# Mutating a helical minibinder against a Vibrio OmpA family protein

The target is an OmpA family protein from Vibrio, possibly a single domain of it. Its binding site spans a β-sheet face and the neighboring loops and helices, mixing hydrophobic and charged side chains.

Target sequence: FCEPPKPDRKIYMAMTPHFDFDKSELKPEDLAKLDSFTDKLQGLQGSILVAGHTDQIGSLSYNEKLAQRRASEVVKYLKTKIDPSQFLWEVKSFGELQPVIKERSKEANALNRRAFLVFKEGAHTHVTD

Starting binder, 63 residues: NLEIELLEEIIMDLVNIADFINYLKEMGIISKKEADELKDKVEELQKKVFKRKRKAEREAAAQ

Folding the sequences together gives this model.
Amino acid sequence: FCEPPKPDRKIYMAMTPHFDFDKSELKPEDLAKLDSFTDKLQGLQGSILVAGHTDQIGSLSYNEKLAQRRASEVVKYLKTKIDPSQFLWEVKSFGELQPVIKERSKEANALNRRAFLVFKEGAHTHVTD
Amino acid sequence: NLEIELLEEIIMDLVNIADFINYLKEMGIISKKEADELKDKVEELQKKVFKRKRKAEREAAAQ
């Protein structure tokens, strides 16, 4: 094989699982999408951001914790499918403060109940002894 | 119904676009004001897609 290396070509992927009201459990349809997402990560290194979000029902404090649980459930699932040492992890909760739709409707609430995942391929240097 | 399924996919694509706008704001590439303005335009598109989807659902139910 003589193909030259492809410098600066990096894989960048995102996806958004959604959650039912007041739930942090991943739904089967999103697990299937997460499986496809993690299949594409095999053998790669880079950073993974997982951001949790809620609709605007409930207190800010409650929704901050709920969004954190949603992000944590996604991270937990990802770590069953990939080698976590190959990635730099950033896990955040935004509660209700970063809606994708500001309208207060059942449809908007359903779209806001989500986690947002971003993978960016890159050299991941463990500074270990 | 194929049209309804395509409109649902478009709704999710618009959700992803709004999340990328949020991400650009968190990176400092755009301001909060810019992000809000762009998300307002995305929401306008969402409303049009929802309206078309509701029409398609009524038509499918009325057959």

All structures and binding effects here are computed rather than measured, and may be mistaken. Each design is compared with its parent, the best design so far. Target residues are identified as such, and all others belong to the binder.

## F20→L + K25→H + E43→R

Do these mutations cost us any binding? Yes, predicted binding falls. In the parent, F20 lies against target Y12, A14 and F116, K25 grazes target Q98, and E43 hydrogen-bonds to the backbone of target K102 and E103. The variant cannot be placed reliably, so its contacts offer no explanation.

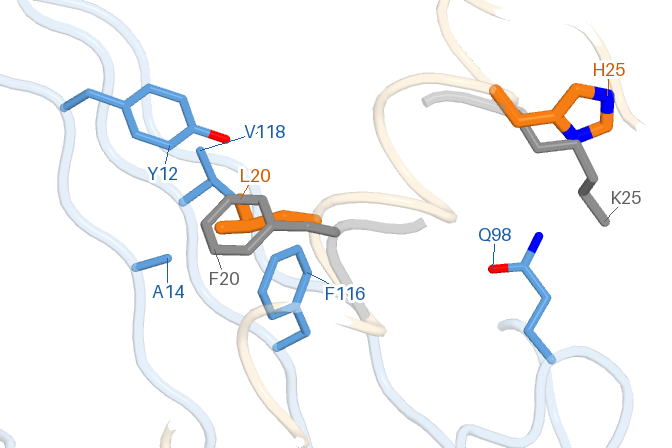
F20→L and K25→H, with old side chains gray and new ones orange, near target Y12, Q98 and F116 in blue. Throughout, dashed lines are the polar contacts of just the one model drawn; only those that persist from model to model count as bonds in the text.

## Q46→I

After Q46→I, does the binder hold the target more or less avidly? Far more avidly, the prediction suggests, and this becomes the parent. On helix 2, both side chains touch target I101, but isoleucine probably suits that hydrophobic neighbor better than a polar amide does. Elsewhere, E43 trades a backbone hydrogen bond to target E103 for a salt bridge with target K102, and E26 leaves target F94 and Q98.

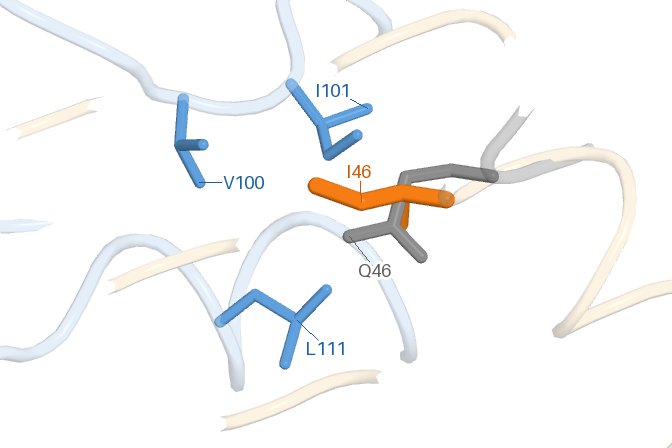
Q46→I beside target V100, I101 and L111.

## V15→W + F20→N + D40→Y

Is this a gain-of-affinity combination? No, predicted affinity drops sharply. The mutations replace a valine nestled against target V100 and L111, an aromatic ring on the sheet, and an aspartate paired with target K102. Crowding or lost contacts could be responsible, but no dependable bound structure emerges.

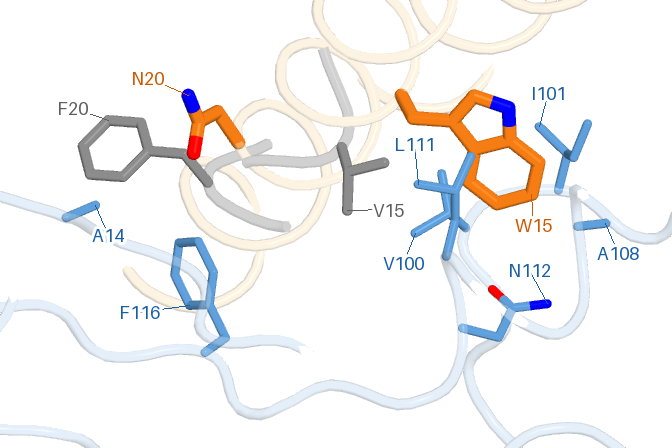
V15→W and F20→N near target A14, V100, L111 and F116.

## D19→T + F20→M

Would swapping the parent for this design improve our hit? No, it is a large predicted setback. On helix 1, D19's salt bridge with target R114 becomes a hydrogen bond. F20 touches target Y12, F116 and V118, whereas methionine keeps only target F116. Either loss could matter.

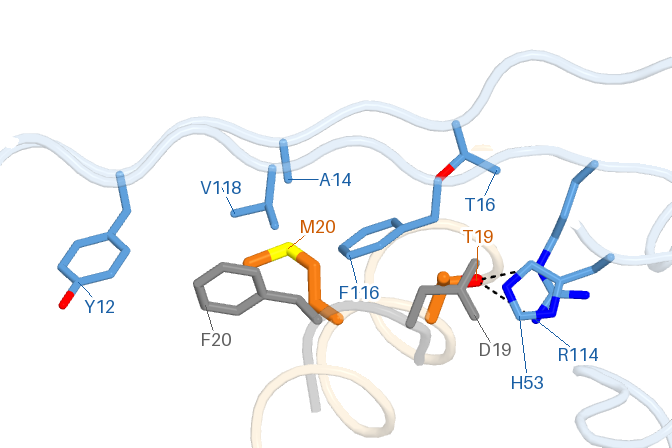
D19→T and F20→M facing target Y12, R114 and F116.

## M12→E + M27→E

Is this pair likely to improve, impair or maintain binding? It is predicted to improve it, and both mutations carry forward. Position 12 exchanges packing against target L111 for a salt bridge with target K33, while position 27 leaves target Y12 without finding a stable partner. The new charge pair may help, though neither mutation is tested alone.

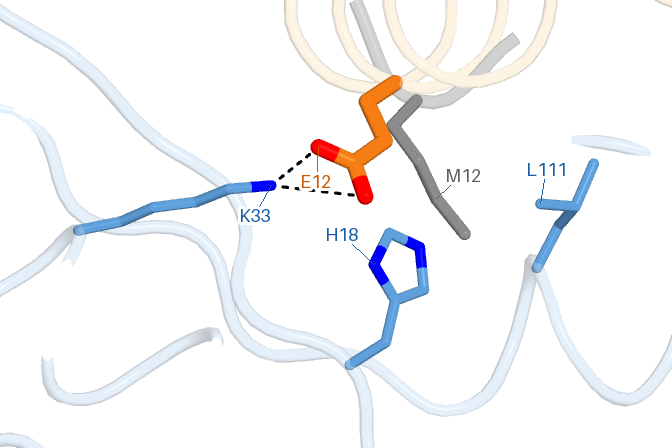
M12→E among target H18, K33 and L111.

## N16→M + D19→V + F50→L

Is binding up, down or flat after these mutations? Far down, by prediction. M16 lacks asparagine's hydrogen bonds to target T16 and the target M15 backbone, V19 cannot pair with target R114, and L50 loses target L111. F20 and Y23 also slip off target F116. Stripping polar groups of their partners is a plausible cost.

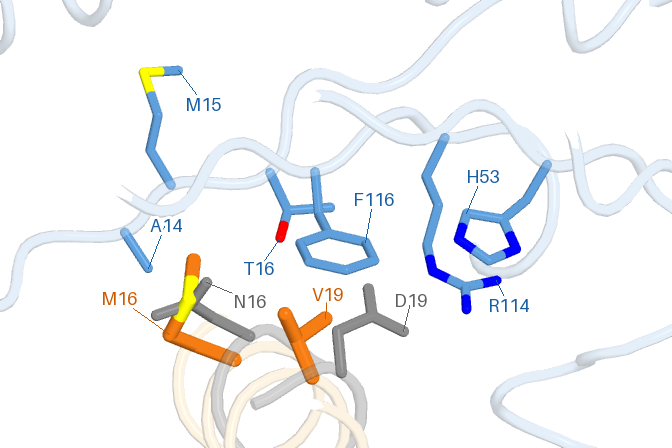
N16→M and D19→V near target M15, T16 and R114.

## F20→Q + E26→Y

Does this pair cost us anything? No, modelled binding holds, and the parent stays. Q20 keeps contact with target Y12 and F116 and adds a hydrogen bond to that tyrosine, perhaps compensating for the lost ring. Position 26 shifts from target F94 to target L49 and E90, and E27 pairs with target K120.

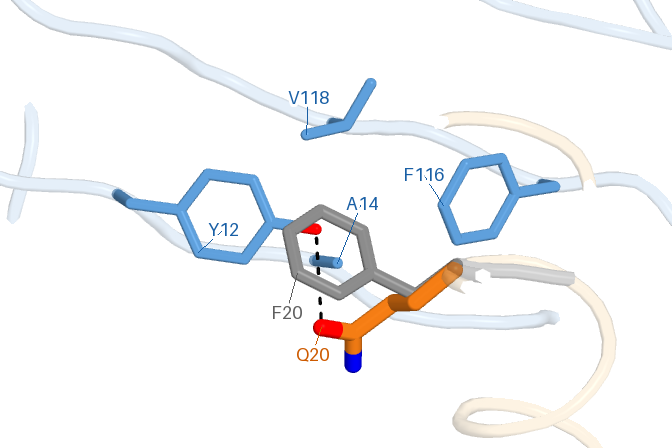
F20→Q beside target Y12, A14, F116 and V118.

## D19→N + F50→I

With these mutations, is the target bound more or less avidly? Apparently neither, as predicted binding looks unchanged, so the parent stays. N19 gives up the salt bridge but hydrogen-bonds to target T16 and R114, suggesting that a neutral polar group can serve here. I50 only brushes target E107 and L111, where phenylalanine makes fuller contact.

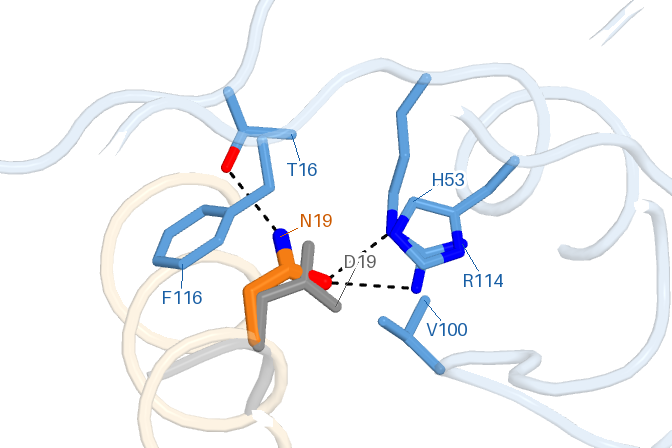
D19→N near target T16, R114 and F116.

## F20→Q + E26→Y + F50→I

Do these mutations together gain affinity? Yes, computed affinity improves, making this the parent. Q20 again hydrogen-bonds to target Y12, Y26 lies along target L49, E90 and K92, and E27 pairs with target K120. I50 keeps target E107 but loses target L111. Each mutation has appeared in a neutral design, so the benefit seems to need the combination. The contacts do not show why adding I50 tips the balance.

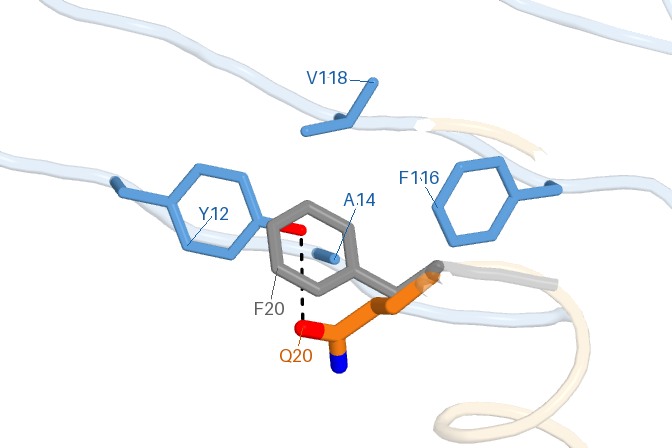
F20→Q facing target Y12, A14 and F116.

## K53→E

Would trading the parent for K53→E improve our hit? No, it is predicted to be a lateral move and is not kept. Neither side chain at this helix 2 position engages the target consistently, which probably explains why charge reversal matters so little.

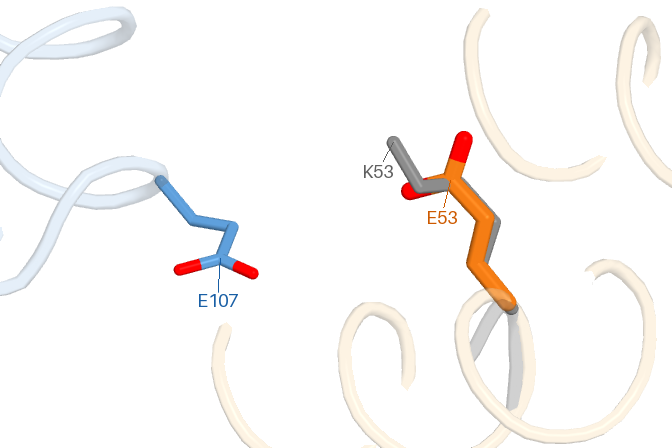
K53→E shown with target E107.

## Q20→W + K47→R + I50→R

Should we expect better, worse or similar binding from this design? Likely worse, according to the prediction. R47 forms a salt bridge with target E103, as R50 does with target E103 and E107. However, position 20 and Y23 both lose target Y12, and E43 loses its salt bridge with target K102. These losses may outweigh the new pairs.

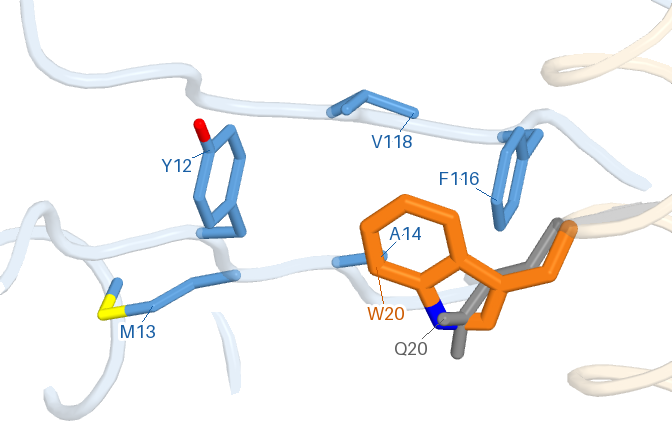
Q20→W near target Y12, A14, F116 and V118.

## N16→L + Q20→M + E27→W

Up, down or flat: where does binding go with these mutations? Down, as modelled. All three new helix 1 side chains find packing partners, but the hydrogen bonds to target T16 and Y12 and the salt bridge with target K120 disappear. Hydrophobic contact seems a poor replacement for this polar set.

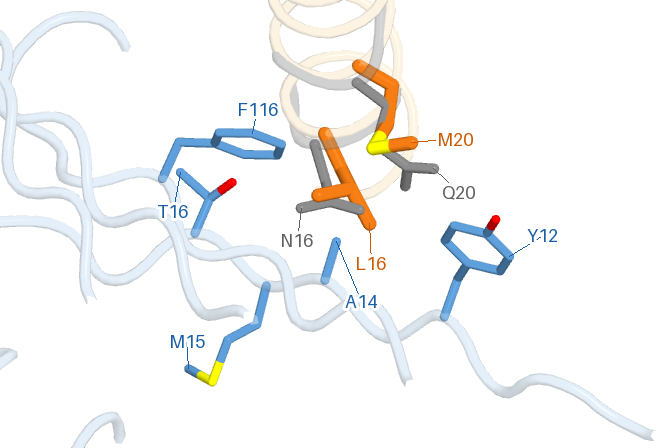
N16→L and Q20→M alongside target Y12, T16 and F116.

## E12→Q + V15→M + N22→F

Is there a binding cost to these mutations? None is predicted, nor any gain, so the parent remains. Q12 swaps the salt bridge with target K33 for a hydrogen bond to target H18. M15 extends to target I101, and F22 rests on target F94 and Q98. Added packing may offset the lost charge pair.

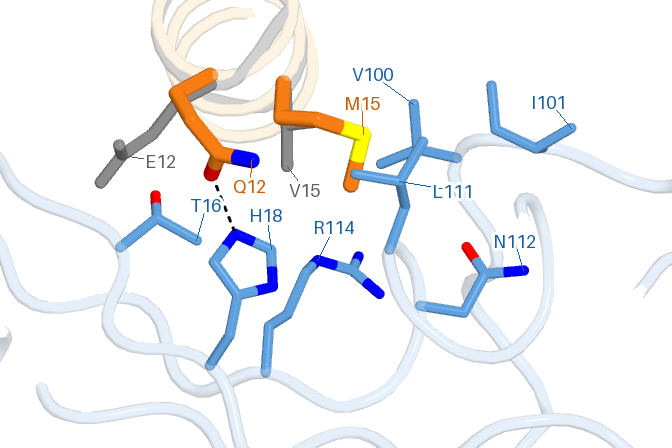
V15→M and E12→Q near target H18, V100, I101 and L111.

## Q20→V

After Q20→V, is binding more or less avid? Less avid, it seems from the prediction. Valine retains target F116 but loses target A14 and Y12, including the hydrogen bond. This lone mutation suggests that reaching target Y12 matters, as both glutamine and phenylalanine do.

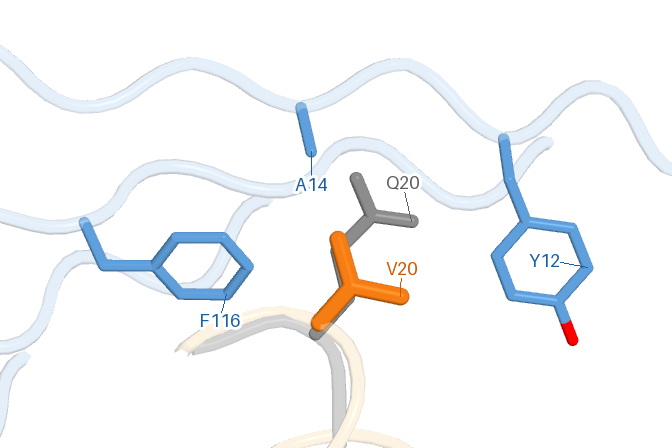
Q20→V beside target Y12, A14 and F116.

## K25→T + R54→H

Does this pair raise affinity? No, predicted affinity is about the same, and the parent stands. T25 drops a glancing contact with target Q98, and H54 turns the salt bridge with target E107 into a hydrogen bond. Both positions appear fairly tolerant.

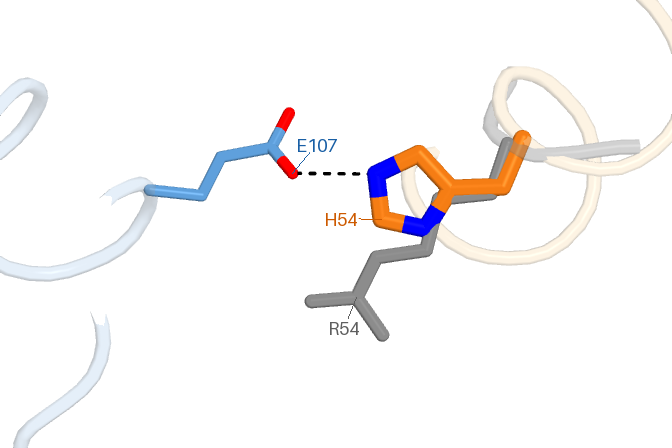
R54→H next to target E107.

## V15→L + Q20→I + E43→S

Would this design make a better hit than the parent? No, the computed setback is large. L15 keeps valine's partners, but I20 loses target Y12 and A14, and S43 loses both links to target K102. Y23 also leaves target Y12 and F116, and I11 leaves target L111. Loosening both helices at once may explain the size of the drop.

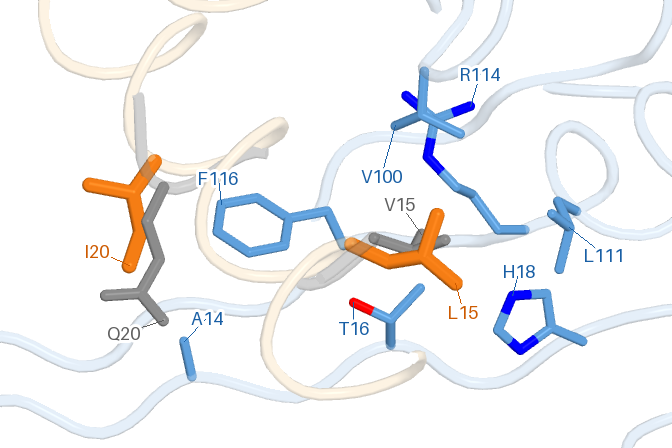
V15→L and Q20→I among target A14, V100, L111 and F116.

## E9→K + N22→Q + E43→M

Will these mutations improve, impair or maintain binding? They are expected to impair it. Positions 9 and 22 have little or no target contact before or after. M43 lies against target I101 and K102 but cannot make glutamate's backbone hydrogen bond or salt bridge, and D40 also loses its pairing with target K102. That loop is the likeliest source of the decline, though no mutation is isolated.

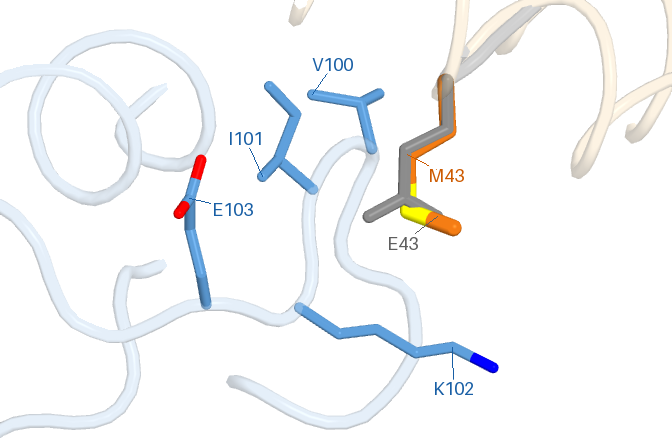
E43→M beside target I101, K102 and E103.

## What the target wants from a binder

The best design carries M12→E + F20→Q + E26→Y + M27→E + Q46→I + F50→I. It is predicted to bind far better than the start, with a confidently modelled interface.

Its sequence: NLEIELLEEIIEDLVNIADQINYLKYEGIISKKEADELKDKVEELIKKVIKRKRKAEREAAAQ

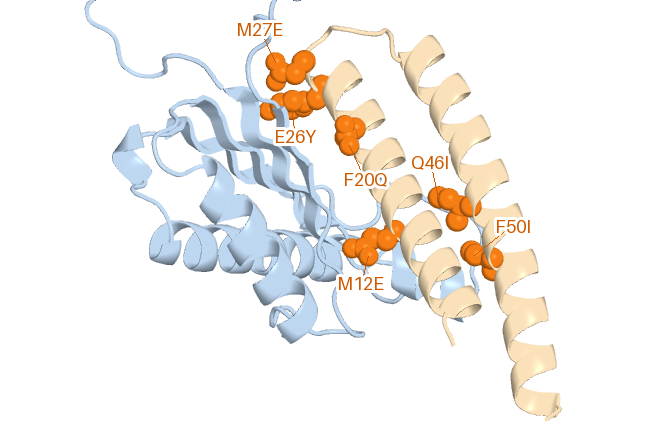
The final complex, with the target pale blue, the binder pale orange and side chains that differ from the start as orange spheres.

The predictions favor hydrophobic side chains against target V100, I101 and L111. I11, V15, A18 and I46 supply them, with I46 giving the clearest single gain.

Along helix 1, they favor a hydrogen-bonding N16 at target T16, aspartate or possibly asparagine at position 19 for target R114, and glutamine or phenylalanine at position 20 to span target Y12 and F116. Y23 and Y26 cover the adjoining sheet. Acidic residues meet the target's lysines: E12 pairs with target K33, E27 with target K120, and D40 and E43 with target K102.

The predictions discourage side chains at position 20 that miss target Y12. They also discourage hydrophobic replacements at positions 16, 19 and 43, although that evidence comes from combined mutations.